User: This site on the flagellar FliJ protein of Anaerolinea thermolimosa looks awkward. Its helices present a narrow oily strip with positive and negative side chains crowded around it, so a binder has to cover the grease and still answer the charges. I have a 64-residue minibinder as a starting point.
Target, FliJ: MSMPPAFSLQSVLDVRHNRVEALEIELGRLLAMQLNAQNLLAGLCETQKGLMNQLVEAQQGEIDLFKIRVLHDDLRVVGERMETVKEELSRLEMQIEKKRRDLVAARQEEETLQILRRKRLEAYQAEQARVEMAFQDDLYIAQAFRQRYQEI
Starting binder: SLSIEELTLELAEVLRAALSDDDLSSSFTAETVDSIEEKYSPEQIDEAGEKALEIVNEERKAQQ

Here is the predicted structure of the unmutated complex.
């Protein structure tokens, strides 16, 4: 019978929905990068601890200056890598926080339009129910009138 | 003869009414949207709707 009317702001809603999805995907990517960087940093921390323990042991008893130099060089390299990863984590944290704020804002815009769309659909359905009830009442009155004439 | 600025304000009122929880706002939004659709082109409604949405969402942010 009658189709529900097209939502007059559907194109605006579709743009907002697509923006939300794009922001969700990008946030997921940034969070995966953060997790990977955190895991790398944890591994570097364990490597550093191991090298420091080896350095302490190399300074006890018979001292091997070549081994101590190698351990110091290894510690310097690991420390430089750790600082690079910490800088990346700091940049990622700022990017993630910005993306979260953008996503909250985008979700609010979509929600506003979804509420309007829902209320428009509900109003349409309520009107269709009233029209159907009025039609049913008219049929009942007509049928009662015909039955009375037939009994006469 | 009606301007985009006037339509923007009218659509902002529709959006504010939609965010309300009362039944009178639902009747207002339906009647107002029907009137707007008779007066304005889909392109005008899209442009003004973008602006109206920005206004209302800034108001929602200020209430948080």
I'd like to go through some changes one mutant at a time, each made on the best design so far. What are the answers based on?

Advisor: On computation alone: the structures and the verdicts on binding are all model predictions, and nothing here has been measured. The oily strip centers on the target's Leu113 and Leu116, with Leu9 and Val12 nearby. Around it lie the target's Arg16, Lys119 and Arg120, and its Glu109 and Glu111.

User: I'm worried Ser20Tyr+Lys61Glu might wreck binding. Should I be?

Advisor: No, predicted binding stays about the same, and the start remains the best design so far. Ser20, in the loop after helix 1, gives a backbone hydrogen bond to the target's Lys119; Tyr20 has no steady contact. On helix 3, Lys61 lies against the target's Ala105, while Glu61 only grazes Ala105 and Gln108. The binder's Ala30 and Gln64 also lose hydrogen bonds, to the target's Arg120 and Gln108. The contacts don't show why these losses cost so little.

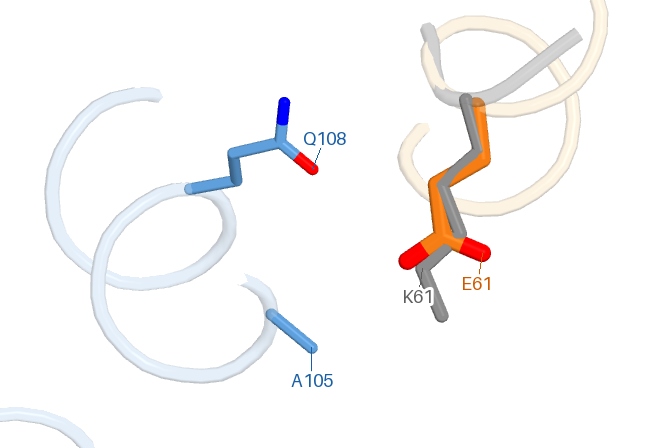
Lys61Glu near the target's Ala105 and Gln108, with the old side chain in gray, the new one in orange and the target's residues in blue. In every panel, a dashed line is a polar contact in that particular model; the discussion ignores those that don't recur across predictions.

User: Is it correct to say that the Ser41Thr mutant outperforms the best design so far?

Advisor: Incorrect; it is predicted to perform on par, so the start is kept. Residue 41 sits in a loop and has no steady contact with the target as serine or as threonine. A small change away from the interface would be expected to matter little.

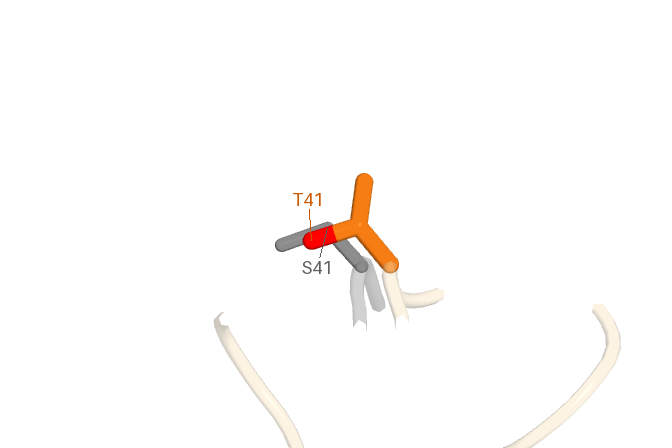
Ser41Thr, with no target residue close enough to be drawn.

User: Is the Ala18Ile+Glu37His+Gly49Ile mutant worse at binding the target than the best design so far?

Advisor: Yes, it is predicted to be far worse, and it is dropped. In the start, Ala18 on helix 1 rests on the target's Leu116 and gives a backbone hydrogen bond to Lys119. Glu37 on helix 2 touches and hydrogen-bonds the target's Ser8 and forms a salt bridge with Arg120. Gly49 on helix 3 just grazes Leu9. The model finds no dependable placement for the mutant, so there are no new contacts to read. Histidine is a poorer partner than glutamate for an arginine, which may contribute, but the three changes can't be separated.

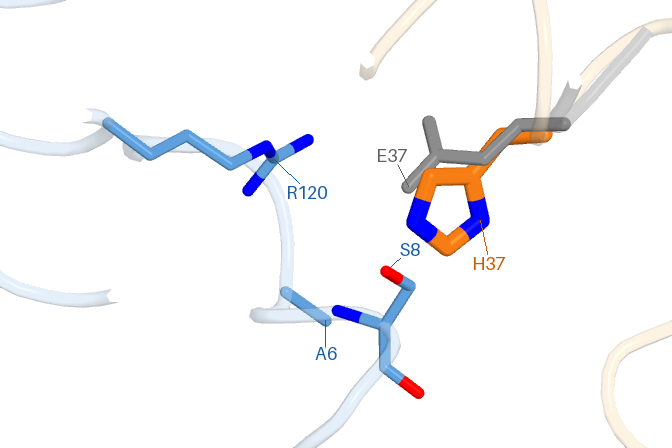
Glu37His near the target's Ala6, Ser8 and Arg120.

User: Does the Ala17Gly+Asp34Ser+Val56Thr mutant bind the target less well than the best design so far?

Advisor: Yes, far less well by prediction, so the start stands. Asp34 on helix 2 makes a salt bridge with the target's Arg120. Ala17 on helix 1 and Val56 on helix 3 merely brush Lys119 and Thr112. The mutant's pose is too uncertain to interpret. Serine has no charge to offer Arg120, a plausible part of the loss, though the changes came together.

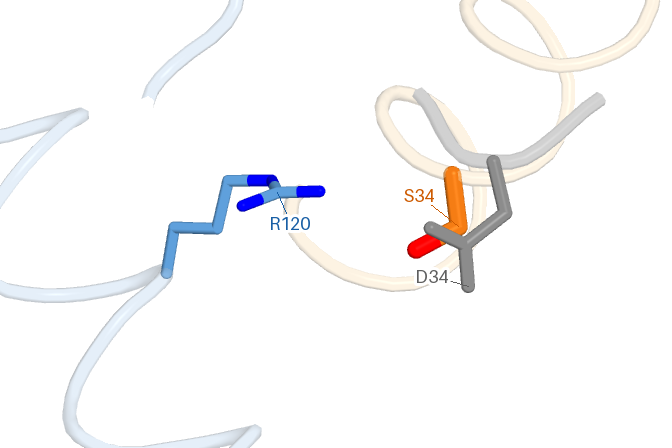
Asp34Ser near the target's Arg120.

User: I'm worried Ala17Phe+Glu37Phe might wreck binding. Should I be?

Advisor: Yes, binding is predicted to worsen, and the start is kept. Ala17 makes only slight contact with the target's Lys119, whereas Glu37 holds Ser8 and Arg120. Where the phenylalanines would settle is unclear from the model. Phenylalanine can't replace glutamate's negative charge beside Arg120, which probably hurts, but Ala17Phe may share the blame.

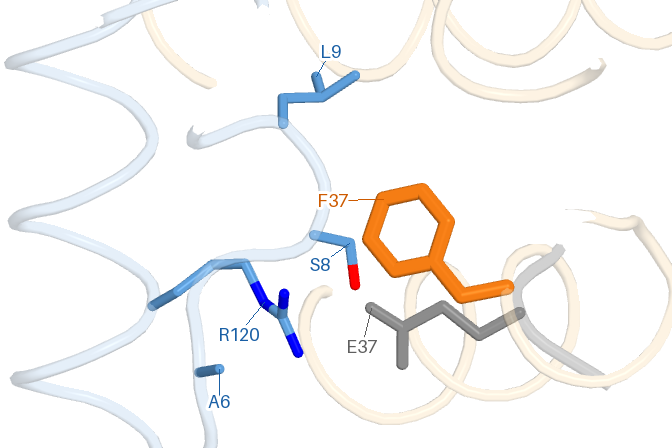
Glu37Phe near the target's Ala6, Ser8, Leu9 and Arg120.

User: Is it correct to say that the Lys61Ile mutant outperforms the best design so far?

Advisor: Correct; it is predicted to bind better and becomes the best design so far. Lys61 lay against the target's Ala105, and Ile61 only skims Gln108, so the contacts don't account for the gain. One inference is that an oily side chain suits this spot beside an alanine better than a charged one.

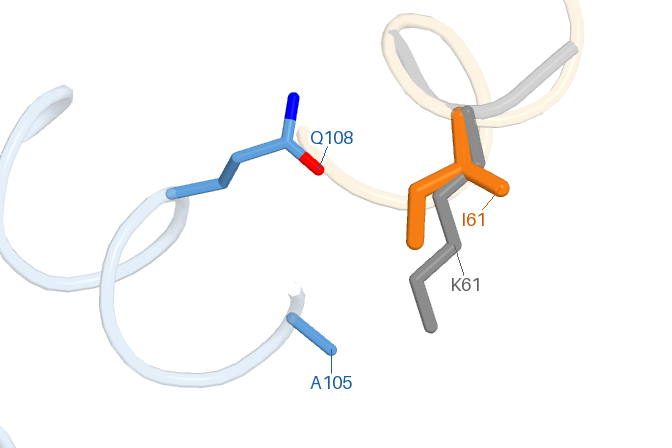
Lys61Ile near the target's Ala105 and Gln108.

User: Is the Arg60Ser mutant worse at binding the target than the best design so far?

Advisor: Yes, it is predicted to be worse, so Arg60 stays. This helix 3 side chain hydrogen-bonds the backbone of the target's Gln108, pairs with Glu111 in a salt bridge and hydrogen-bonds Thr112. Ser60 keeps no steady contact. Serine is short and uncharged, so it likely can't replace those links, and here no other change clouds the picture.

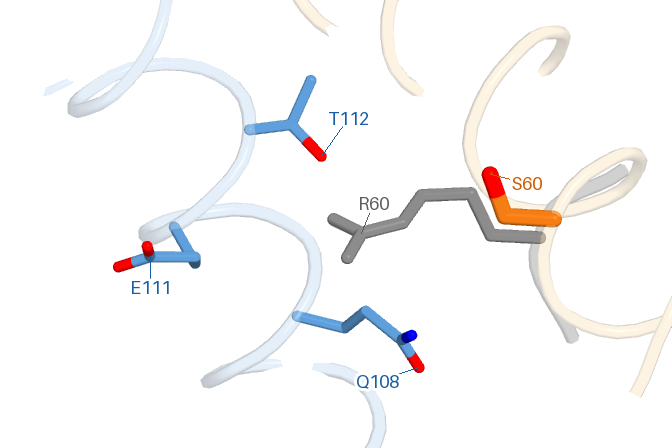
Arg60Ser near the target's Gln108, Glu111 and Thr112.

User: Does the Leu15Lys+Leu19Val+Ser25Pro mutant bind the target less well than the best design so far?

Advisor: Yes, far less well by prediction, and it is set aside. On helix 1, Leu15 covers the target's Thr112 and Leu116, and Leu19 rests on Thr112. Ser25, on helix 2, hydrogen-bonds Lys119. The mutant has no trustworthy pose. A charged lysine is a poor match for the oily Leu116, which may be part of the problem, but the three changes are not tested apart.

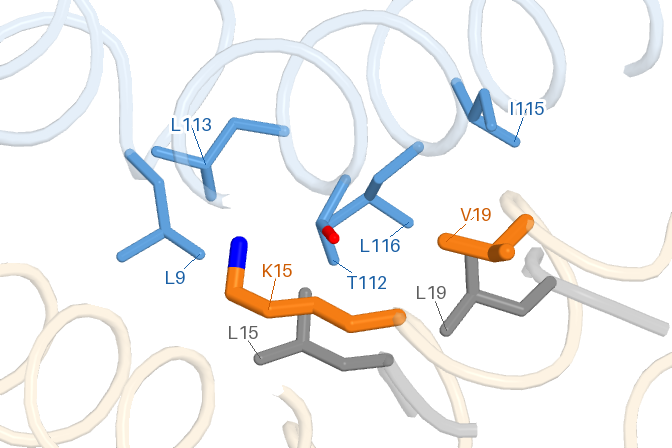
Leu15Lys and Leu19Val laid onto the earlier design's pose, near the target's Leu9, Thr112, Leu113, Ile115 and Leu116.

User: I'm worried Ala18Leu might wreck binding. Should I be?

Advisor: Yes, binding is predicted to become far worse, and Ala18 is retained. Ala18 sits against the target's Leu116 while its backbone hydrogen-bonds Lys119. With Leu18, the model no longer settles on a binding mode. The likely reason is size: leucine is bulkier than alanine. This is a single change, so the predicted loss belongs to it.

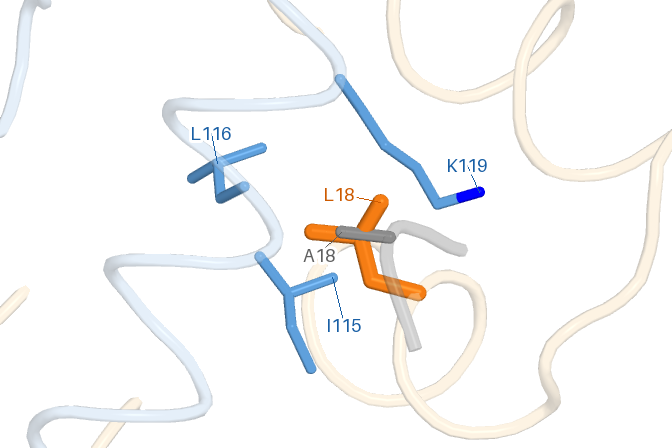
Ala18Leu near the target's Ile115, Leu116 and Lys119.

User: Is it correct to say that the Glu54Asp mutant outperforms the best design so far?

Advisor: Incorrect; it is predicted to underperform, so Glu54 stays. Glu54, on helix 3, has no steady contact with the target. Asp54 gains a salt bridge with the target's Arg16 but also comes close to Glu109, which carries the same negative charge. That repulsion may outweigh the new attraction.

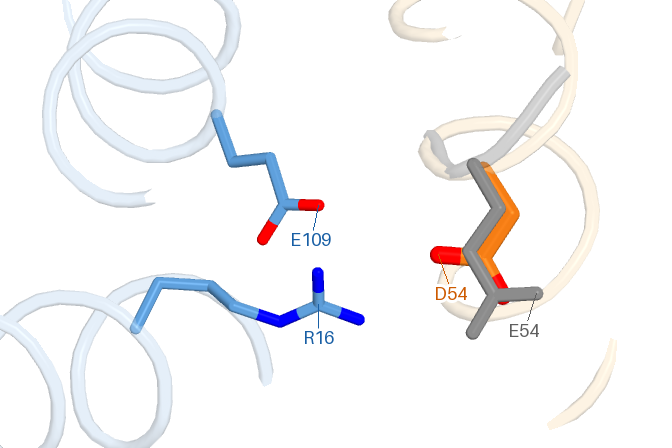
Glu54Asp near the target's Arg16 and Glu109.

User: Is the Leu15Arg+Ala30Ile+Arg60Tyr mutant worse at binding the target than the best design so far?

Advisor: Yes, it is predicted to be far worse and is not carried forward. Leu15 covers the target's Thr112 and Leu116, Ala30 on helix 2 touches Arg120 and Ala123 lightly, and Arg60 holds Gln108, Glu111 and Thr112. No reliable arrangement emerges for the mutant. Tyrosine lacks the positive charge that Arg60 offers Glu111, a probable cost, though not separable from the other two changes.

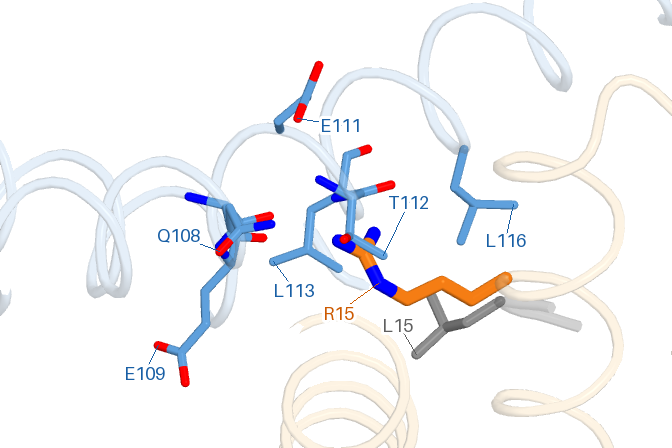
Leu15Arg laid onto the earlier design's pose, near the target's Gln108, Glu109, Glu111, Thr112, Leu113 and Leu116.

User: Does the Asn57Thr mutant bind the target less well than the best design so far?

Advisor: No, about as well by prediction, so the best design so far doesn't change. Asn57, on helix 3, lies against the target's Glu109 and hydrogen-bonds Thr112. Thr57 keeps the first contact and loses the second. Elsewhere, Ile61 now rests on Ala105, while Ser25 gives up its hydrogen bond to Lys119. The gain and the losses may roughly cancel.

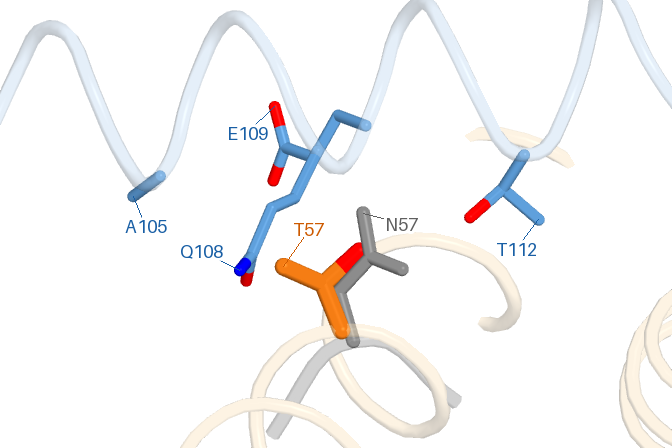
Asn57Thr near the target's Ala105, Gln108, Glu109 and Thr112.

User: I'm worried Asp34Ser+Ile45Leu+Gln64Asn might wreck binding. Should I be?

Advisor: Yes, binding is predicted to worsen, and the mutant is dropped. Asp34's salt bridge with the target's Arg120 shrinks to a light touch from Ser34. Near the end of the chain, Gln64's hydrogen bond to Gln108 likewise fades to a glancing contact from Asn64. Ile45 and Leu45, on helix 3, both just skim Ser8 and Leu9. Ser25 also loses its hydrogen bond to Lys119. Losing the charge at position 34 is a likely contributor, but not an isolated one.

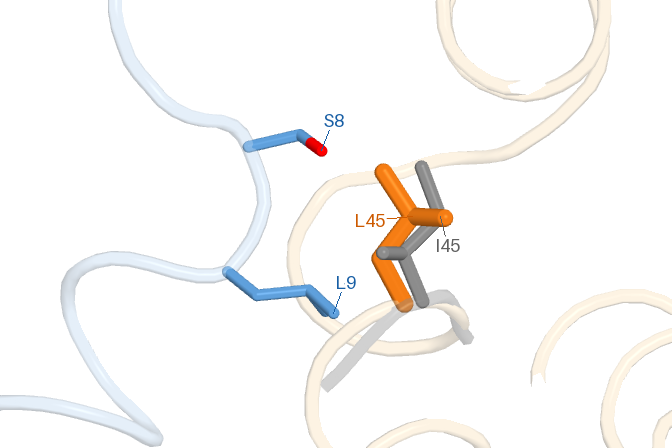
Ile45Leu near the target's Ser8 and Leu9.

User: Is it correct to say that the Val14Ala+Glu37Leu+Asn57Glu mutant outperforms the best design so far?

Advisor: Incorrect; it is predicted to do far worse, and nothing is carried over. Val14 on helix 1 rests on the target's Leu116, Glu37 holds Ser8 and Arg120, and Asn57 touches Glu109 and hydrogen-bonds Thr112. The model can't place the mutant dependably. Glu57 would bring a negative charge to the neighborhood of Glu109, which may be harmful, but any of the three changes could be responsible.

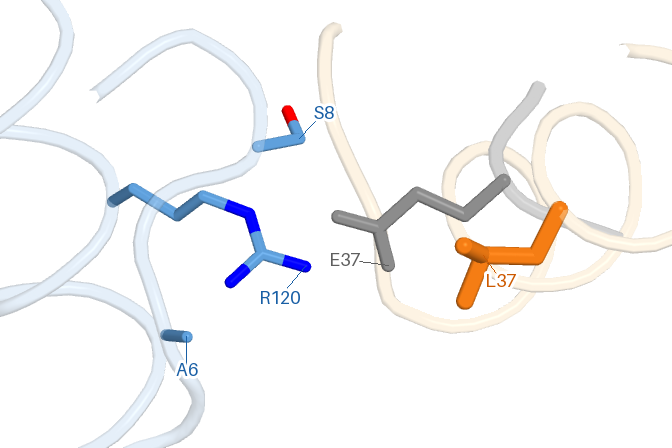
Glu37Leu laid onto the earlier design's pose, near the target's Ala6, Ser8 and Arg120.

User: Is the Thr29Met+Ala30Ser mutant worse at binding the target than the best design so far?

Advisor: No, it is predicted to be better, and it becomes the best design so far. On helix 2, Thr29 touches the target's Leu116, while Met29 reaches Leu116, Lys119 and Arg120. Ala30 only grazed Arg120 and Ala123; Ser30 gives Arg120 a backbone hydrogen bond. In exchange, Leu15 loses its contact with Leu116 and Ser25 its hydrogen bond to Lys119. Methionine's longer, oily side chain probably helps, though the pair was changed together.

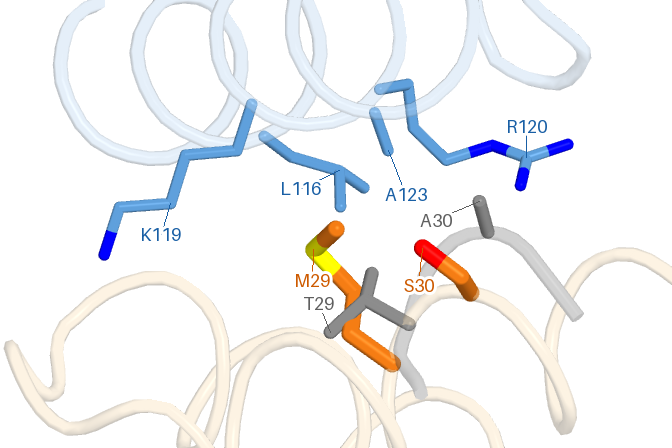
Thr29Met and Ala30Ser near the target's Leu116, Lys119, Arg120 and Ala123.

User: Does the Asp21Pro mutant bind the target less well than the best design so far?

Advisor: No, about as well by prediction, so Asp21 stays in the best design so far. Asp21, in the loop after helix 1, forms a salt bridge with the target's Lys119, and Pro21 has no steady contact. That salt bridge seems to add little to predicted binding, though the contacts don't say why.

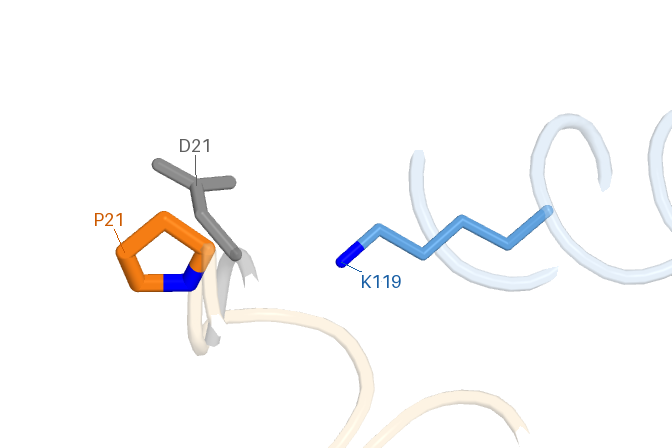
Asp21Pro near the target's Lys119.

User: I'm worried Leu11Tyr+Asp46Thr+Asn57Thr might wreck binding. Should I be?

Advisor: No, it is predicted to enhance binding, and it becomes the best design so far. Leu11 on helix 1 had no steady contact; Tyr11 lies against the target's Leu9. Asp46 on helix 3 rested on Val12, and Thr46 now brushes Ser8, Leu9, Ser11 and Val12. Thr57 stays against Glu109, and Ile61 gains contact with Ala105. There are losses too: Val14 from Leu116, Ile45 from Leu9, and Ser30's backbone hydrogen bond to Arg120. Tyrosine's large aromatic ring may help cover Leu9, but the gain can't be assigned to one change.

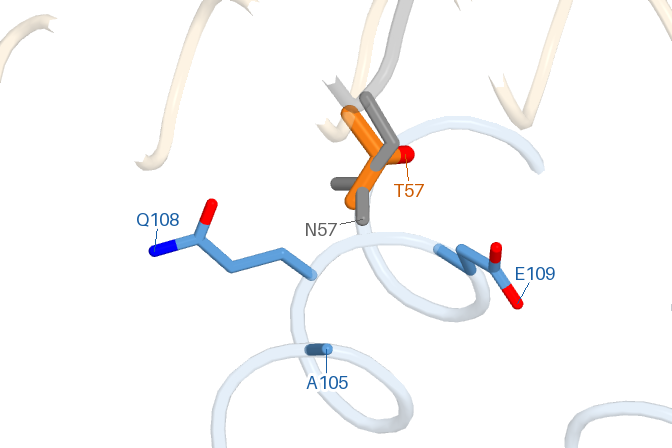
Asn57Thr near the target's Ala105, Gln108 and Glu109.

User: Is it correct to say that the Val14Ala+Leu15Tyr+Asp21Pro mutant outperforms the best design so far?

Advisor: Incorrect; it is predicted to be far worse, so the best design so far is unchanged. There, Val14 just skims the target's Leu116, Leu15 rests on Thr112, and Asp21 has no steady contact. The mutant yields no dependable pose. Asp21Pro alone was neutral in the previous background, so suspicion falls on the other two, perhaps because tyrosine is bulkier than leucine. That remains unproven.

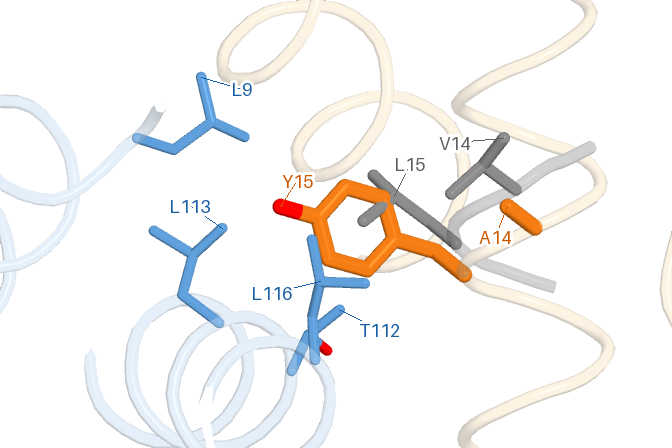
Leu15Tyr and Val14Ala laid onto the earlier design's pose, near the target's Leu9, Thr112, Leu113 and Leu116.

User: Is the Met29Thr+Thr57Glu+Ile61Lys mutant worse at binding the target than the best design so far?

Advisor: Yes, it is predicted to be far worse, and it is rejected. Met29 spans the target's Leu116, Lys119 and Arg120, Thr57 lies against Glu109, and Ile61 against Ala105. Once more the model offers no firm placement. Glu57 near Glu109 would set like charges together, a possible cause, but the changes can't be told apart.

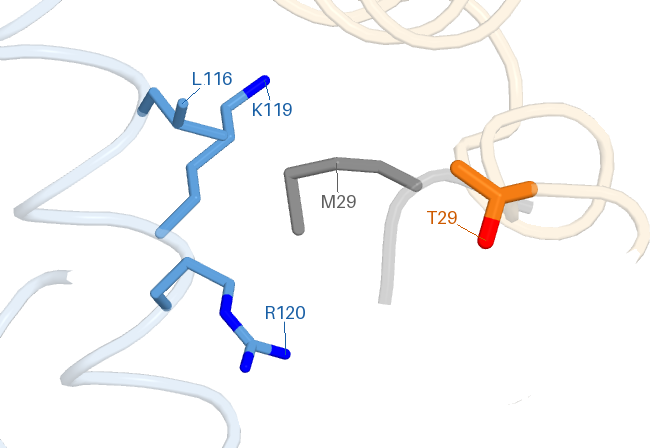
Met29Thr laid onto the earlier design's pose, near the target's Leu116, Lys119 and Arg120.

User: So which design ends up best?

Advisor: The one carrying Lys61Ile, Thr29Met+Ala30Ser and Leu11Tyr+Asp46Thr+Asn57Thr. It is predicted to bind far better than the start.
Final binder: SLSIEELTLEYAEVLRAALSDDDLSSSFMSETVDSIEEKYSPEQITEAGEKALEIVTEERIAQQ

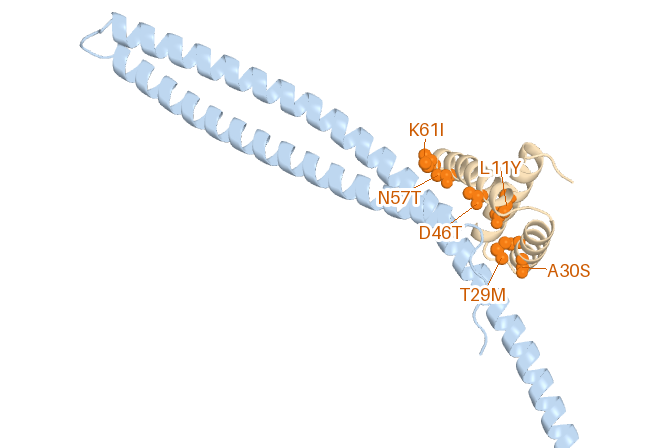
The whole final complex, with the target in pale blue, the binder in pale orange and the side chains that differ from the start as orange spheres.

User: What does this target want from a binder?

Advisor: The predictions favor an oily face on helix 1 that fits closely. Leu15 and Leu19 cover the target's Thr112, and every mutant that replaced them fared far worse, though always with other changes. Position 18 should stay small: Ala18Leu failed by itself.

Around that face, charges should be matched. Arg60 serves the target's Glu111 and Thr112, and losing it alone was costly. Acids at 34 and 37 answer Arg120; every mutant lacking one did worse, but never as a single change. Near Glu109, extra negative charge looks risky: Glu54Asp hurt alone, and Glu57 appeared only in failing groups, while Thr57 was tolerated.

At the edges, oily reach seems to pay. Isoleucine at 61 helped by itself. Methionine at 29, over Leu116, Lys119 and Arg120, and tyrosine at 11, against Leu9, came in with improved groups, so their own shares are uncertain. Leu53 touches Arg16, Glu109, Thr112 and Leu113 and looks central, but it was never changed. Positions 21 and 41 tolerated their single changes, so they look like poor places to seek gains.